Interviewer: The target is SH3 domain-binding glutamic acid-rich-like protein: MSEETKIRVQIYGSSVAGNIFVKSNQSWIEQVLKQRNINFSFVDVAADEDALKYMKRKNRGEKELPQIFVDGEYKGITKDFQEAVEFKEVDKFLGLENK

The starting design is a 92-residue minibinder: SYLRREAEKIVKFLEDIFEEWLKAKDDQKFAEKFKRDFNEFIKKVPDELKGYGMKYYYQMYYTIAEPNLSKEEKEKLLKEILKNAREKAKKM

Designer: Every structure and binding outcome here comes from computer prediction, with nothing measured.

Interviewer: The first step is Tyr62Asp, in the binder's third helix. The tyrosine lies against the target's Lys23, Ser24 and Ser27, and hydrogen-bonds to Ser27. Does the swap leave binding intact?

Designer: No, it is predicted to impair binding, so the starting design remains our template, the one each swap builds on. The variant has no reliable placement on the target. Aspartate is probably too short to cover the surface that the ring does.

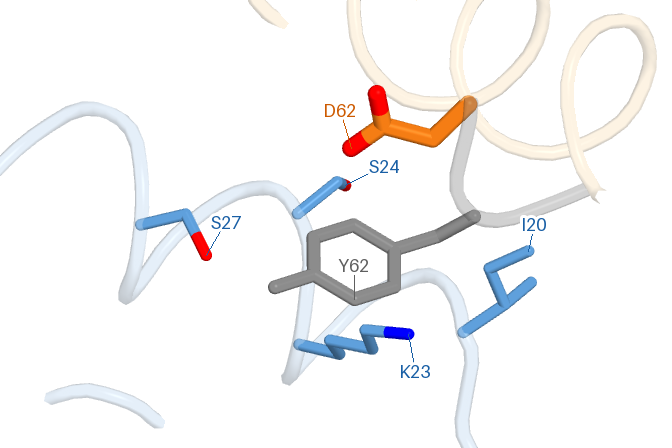
Tyr62Asp, with the old side chain in gray, the new one in orange, and target residues Ile20, Lys23, Ser24 and Ser27 in blue. Only one of the repeated predictions is pictured each time, with dashes for its possible hydrogen bonds; some don't hold up in repeat predictions, and the text doesn't count them.

Interviewer: One helical turn earlier, the binder's Tyr58 rests on the target's Ser24, Ser27, Trp28 and Gln31. What is the expected outcome of Tyr58His?

Designer: Probably diminished binding, and the template stays. The modelled complex is too uncertain to read contacts from, but a smaller, more polar ring may be a poorer partner for Trp28.

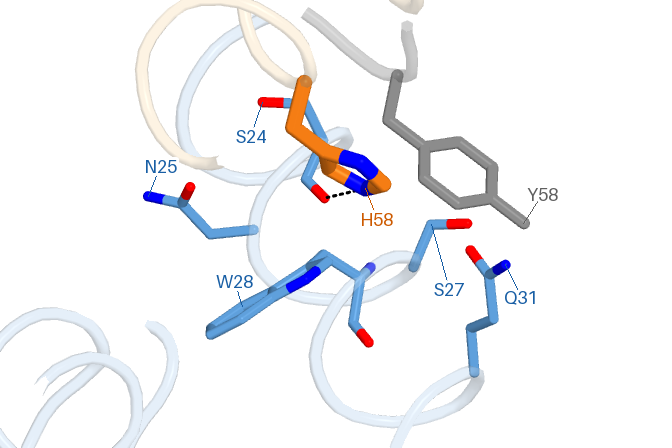
Tyr58His beside target residues Ser24, Asn25, Ser27, Trp28 and Gln31.

Interviewer: Met54, on the same binder helix, touches the target's Gln35. Is Met54Arg better, worse or the same as the template?

Designer: Worse in the prediction, with no dependable bound arrangement, so it is dropped. My inference is that a charged group, which is costly to take out of water, suits this spot less than a nonpolar one.

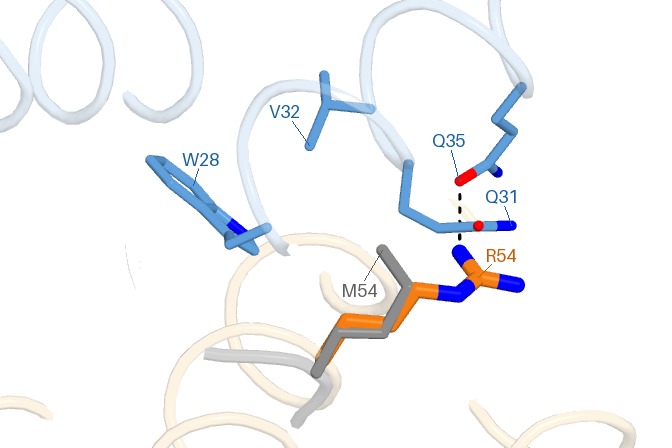
Met54Arg near target residues Trp28, Gln31, Val32 and Gln35.

Interviewer: Back to the binder's Tyr62, over the target's Lys23, Ser24 and Ser27. What impact does Tyr62Arg have on binding strength?

Designer: Predicted strength decreases, and tyrosine stays. The new contacts can't be trusted. Arginine has plenty of reach, but it lacks the ring and may be repelled by Lys23. Since both charges fare worse, the aromatic side chain itself seems to matter.

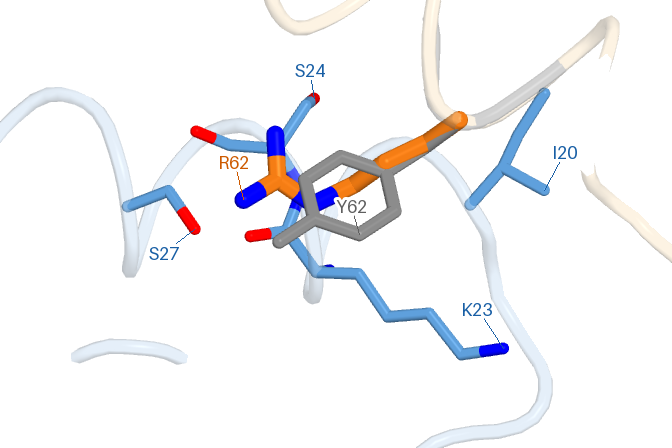
Tyr62Arg laid onto the template's pose, with target residues Ile20, Lys23, Ser24 and Ser27.

Interviewer: Glu40, in the binder's second helix, has no consistent contact with the target. What verdict would you give Glu40Lys?

Designer: Neutral; computed binding is flat, and the template is unchanged. Lysine also makes no lasting contact, which probably explains why reversing the charge matters so little. Elsewhere, the binder's Met54 picks up the target's Val32, without evident benefit.

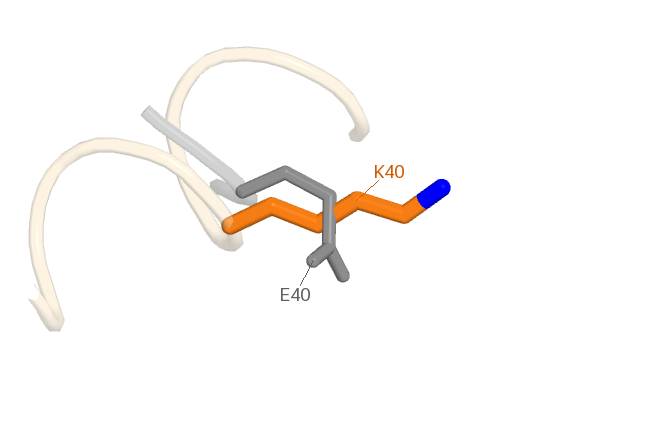
Glu40Lys, with no target residue close enough to draw.

Interviewer: In the binder's fourth helix, Leu77 leans on the target's Phe21. Would Leu77Ile be expected to raise or lower binding?

Designer: Neither; it likely leaves binding unchanged. Isoleucine meets both Ile20 and Phe21 of the target, but one greasy side chain seems to serve as well as the other. Leucine stays.

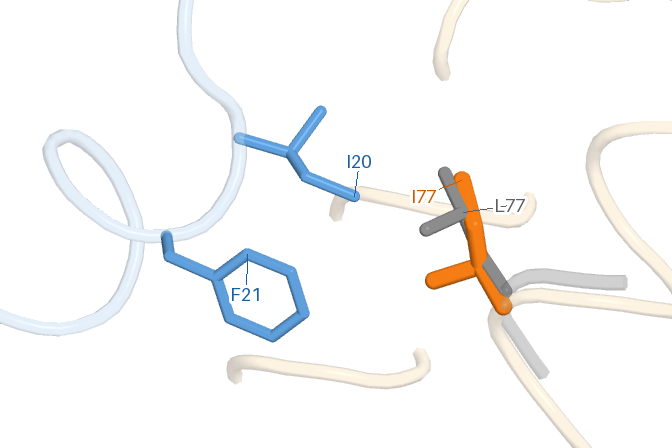
Leu77Ile next to target residues Ile20 and Phe21.

Interviewer: Glu66, in a binder loop, touches the target's Ile20 and forms a salt bridge with its Lys23. Does Glu66Phe leave binding intact?

Designer: No, modelled binding suffers, and the swap is set aside. No convincing complex emerges. Phenylalanine cannot pair with the charge on Lys23, and any nonpolar contact it might offer Ile20 apparently fails to compensate.

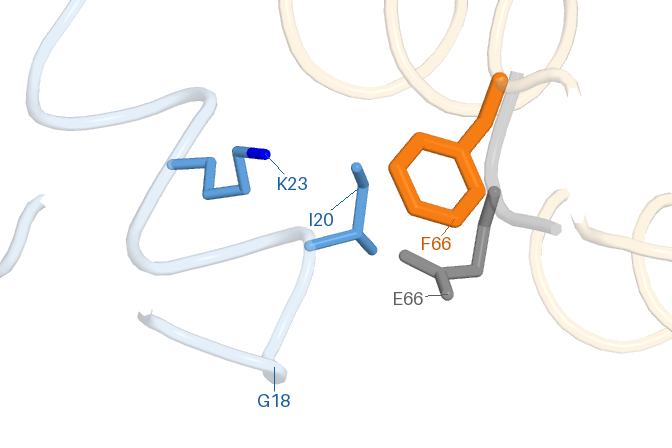
Glu66Phe with target residues Gly18, Ile20 and Lys23.

Interviewer: What do you expect from Tyr58Phe, which takes the hydroxyl off the binder's ring lying against the target's Ser24, Ser27, Trp28 and Gln31?

Designer: Probably improved binding, and this becomes the template. Phenylalanine touches the same residues, so the contacts don't explain the gain. Set beside the histidine result, it suggests that a six-membered carbon ring is the useful part here.

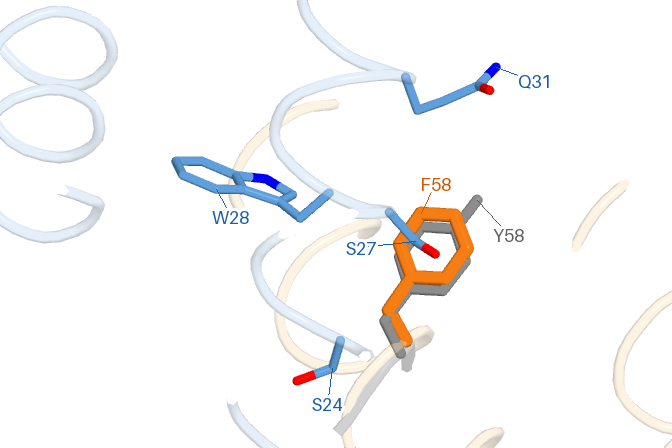
Tyr58Phe among target residues Ser24, Ser27, Trp28 and Gln31.

Interviewer: Lys55, in the binder's third helix, lies along the target's Trp28 and Gln82 and hydrogen-bonds to the latter. Is Lys55Ser better, worse or the same?

Designer: Far worse, by prediction, so lysine stays. The variant finds no credible docking position. Lysine offers a long hydrocarbon stem for packing and a charged tip for hydrogen bonding, and serine is probably too short to do either job across this gap.

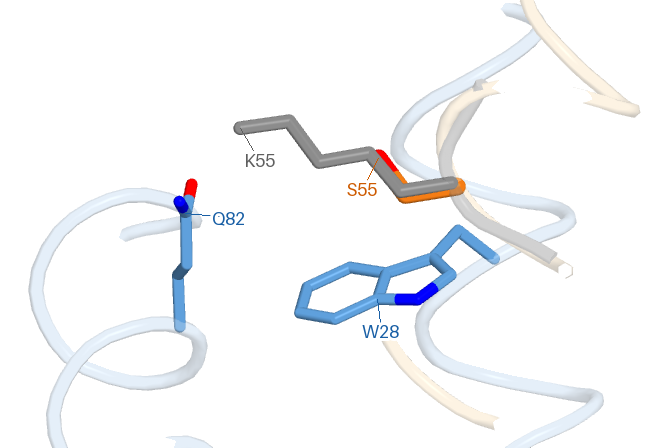
Lys55Ser laid onto the template's pose, with target residues Trp28 and Gln82.

Interviewer: In the current template, Met54 contacts the target's Gln31, Val32 and Gln35. How does Met54Trp affect binding strength?

Designer: Predicted strength increases greatly, and the template now carries Met54Trp + Tyr58Phe. Yet tryptophan's only consistent partner in this model is Gln31, so the contacts don't account for the improvement. A broad, rigid ring may cover the surface better than flexible methionine, but that is conjecture.

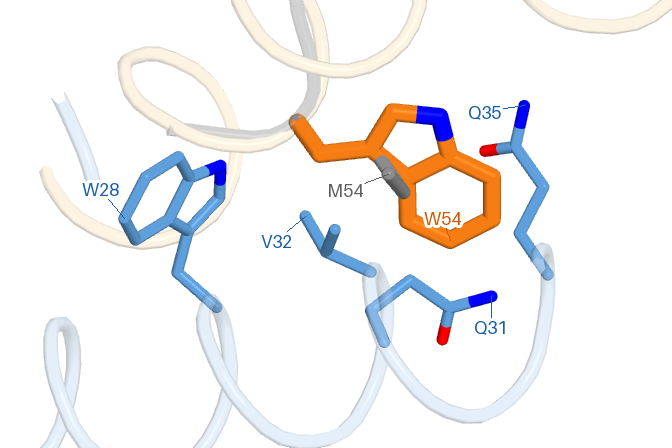
Met54Trp facing target residues Trp28, Gln31, Val32 and Gln35.

Interviewer: Asp47, near the start of the binder's third helix, makes no lasting contact with the target. What is your verdict on Asp47Ser?

Designer: Neutral; modelled binding holds level, and aspartate is kept. Serine doesn't engage the target either, so there is presumably little to gain or lose.

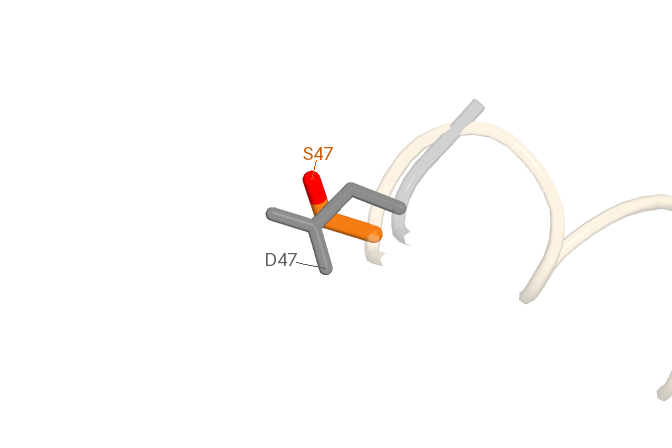
Asp47Ser, with no target residue near enough to be shown.

Interviewer: The binder's Leu77 now only grazes the target's Ile20. Would Leu77Met raise or lower binding?

Designer: Neither, according to the prediction, and the template stands. Methionine settles against the target's Ile20 and Phe21. As with isoleucine, fuller contact brings no clear reward, which suggests this position is tolerant among medium-sized nonpolar residues.

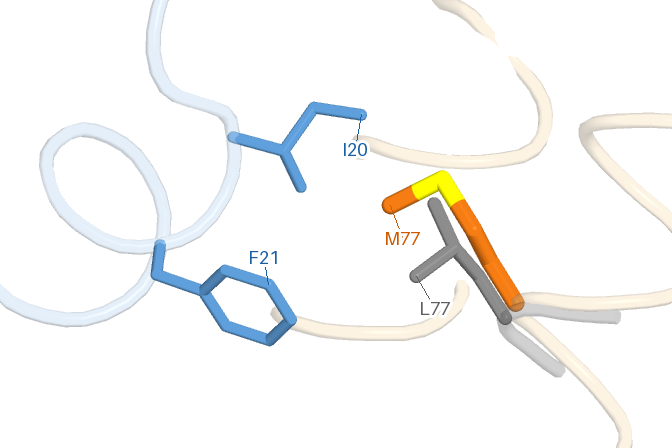
Leu77Met alongside target residues Ile20 and Phe21.

Interviewer: Lys50, in the binder's third helix, rests against the target's Gln35. Does Lys50Leu leave binding intact?

Designer: Yes, predicted binding is essentially untouched, and the swap isn't carried forward. Leucine only brushes Gln35, so neither that contact nor the lysine's charge appears to contribute much.

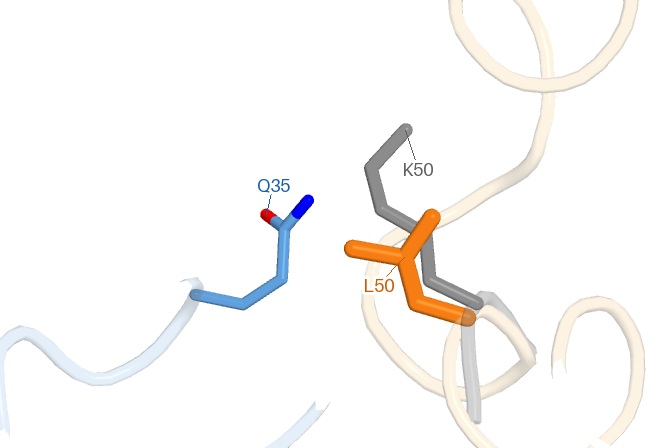
Lys50Leu near target residue Gln35.

Interviewer: Next door, the binder's Gly51 makes a backbone hydrogen bond to the target's Trp28. What is the expected outcome of Gly51Pro?

Designer: Probably improved binding, making the template Gly51Pro + Met54Trp + Tyr58Phe. Proline keeps the hydrogen bond and nestles against the target's Val32 and Val85. The binder's Asp47 also gains a backbone hydrogen bond to the target's Gln35, and the binder's Trp54 reaches Val32.

Proline often disrupts helices, but is better tolerated near their beginnings. Here it plausibly fills a nonpolar space that glycine leaves empty, while stiffening the backbone.

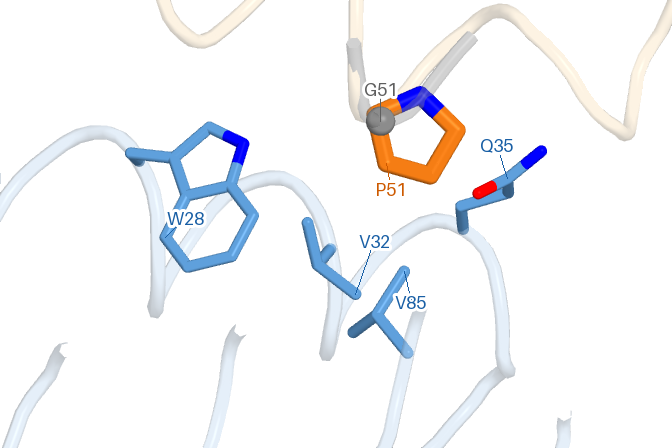
Gly51Pro with target residues Trp28, Val32, Gln35 and Val85.

Interviewer: Pro51Gln replaces that proline, with its bond to the target's Trp28 and its contacts with Val32 and Val85. Is it better, worse or the same?

Designer: Worse, as computed, so proline stays. Glutamine keeps those same partners, but its neighbours lose theirs: the binder's Asp47 gives up its bond to the target's Gln35, and the binder's Trp54 parts from Val32 and Gln35. This suggests proline helps by positioning the surrounding helix as well as by filling space.

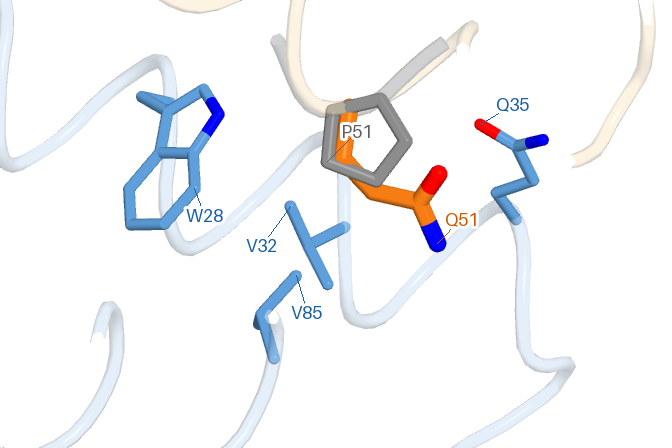
Pro51Gln beside target residues Trp28, Val32, Gln35 and Val85.

Interviewer: The binder's Phe58 still sits on the target's Ser24, Ser27, Trp28 and Gln31. What does Phe58Tyr, restoring the original residue, do to binding strength?

Designer: Predicted strength is about the same, and phenylalanine remains. Tyrosine keeps those contacts and adds a hydrogen bond to Gln31, which may just repay the cost of taking its hydroxyl out of water. Phenylalanine's earlier advantage doesn't show in this template, so the preference seems to depend on the surrounding residues.

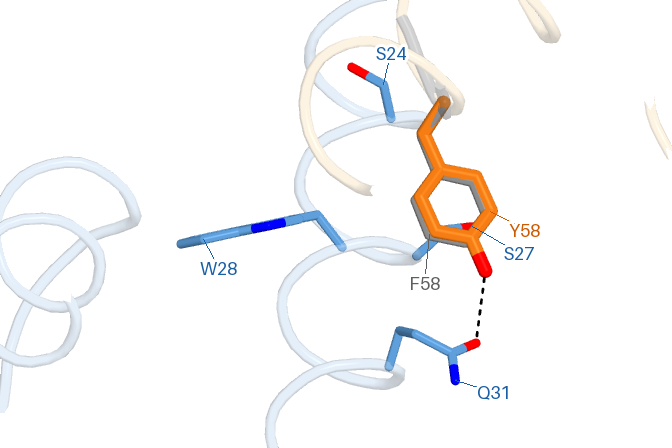
Phe58Tyr against target residues Ser24, Ser27, Trp28 and Gln31.

Interviewer: The binder's Asp47 now has that backbone hydrogen bond to the target's Gln35. Would Asp47Gln be expected to raise or lower binding?

Designer: Neither, most likely, and the template is retained. Glutamine makes only glancing contact with Gln35 and the hydrogen bond is gone, so that bond is probably a minor contributor.

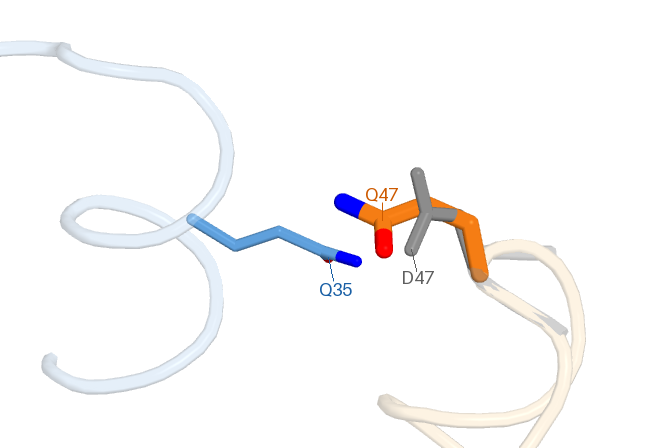
Asp47Gln next to target residue Gln35.

Interviewer: Which design comes out best overall?

Designer: Gly51Pro + Met54Trp + Tyr58Phe, which has a confidently modelled interface and is predicted to bind far better than the start. Its sequence is: SYLRREAEKIVKFLEDIFEEWLKAKDDQKFAEKFKRDFNEFIKKVPDELKPYGWKYYFQMYYTIAEPNLSKEEKEKLLKEILKNAREKAKKM

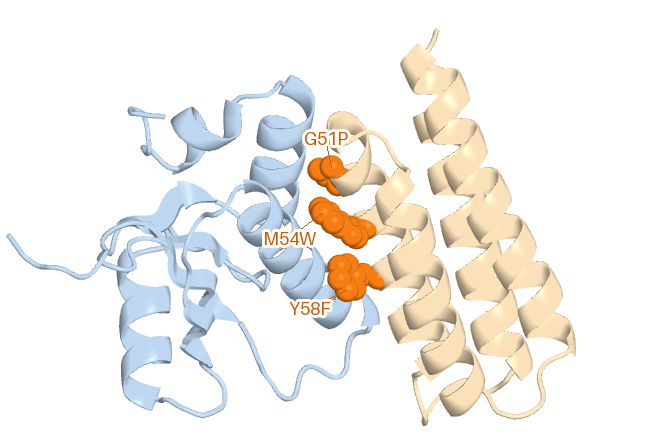
The whole final complex, with the target in pale blue, the binder in pale orange, and side chains that differ from the start as orange spheres.

Interviewer: So what does this target want from a binder?

Designer: The predictions favor a helix laid along the target's stretch from Ile20 to Gln35, with binder positions 51, 54, 55, 58 and 62 carrying the interface. At 51 they favor proline, its backbone bonded to the target's Trp28 and its ring against Val32 and Val85. At 54 they favor tryptophan, spread over the target's Gln31, Val32 and Gln35, which gives the largest predicted gain of any swap.

Position 58 does best with phenylalanine or, in the final setting, tyrosine, beside the target's Trp28. Position 62 prefers tyrosine, hydrogen-bonded to the target's Ser27. Two charged binder residues also look worth keeping, though each is compared with only one alternative: Lys55, reaching the target's Trp28 and Gln82, and Glu66, paired with the target's Lys23. The final model also has salt bridges from binder Glu48 to target Lys88 and from binder Lys88 to target Glu86, but no swap tests them.

Interviewer: And what should a design avoid?

Designer: The predictions argue most strongly against shortening the binder's Lys55 to serine. They also disfavor aspartate or arginine at 62, arginine at 54, histidine at 58, phenylalanine at 66, and glycine or glutamine in place of Pro51. The swaps at 40, 47, 50 and 77 change little, even when they add a contact. What the predictions favor is well-fitted rings along the central binding face, with the charged residues at 55 and 66 left in place.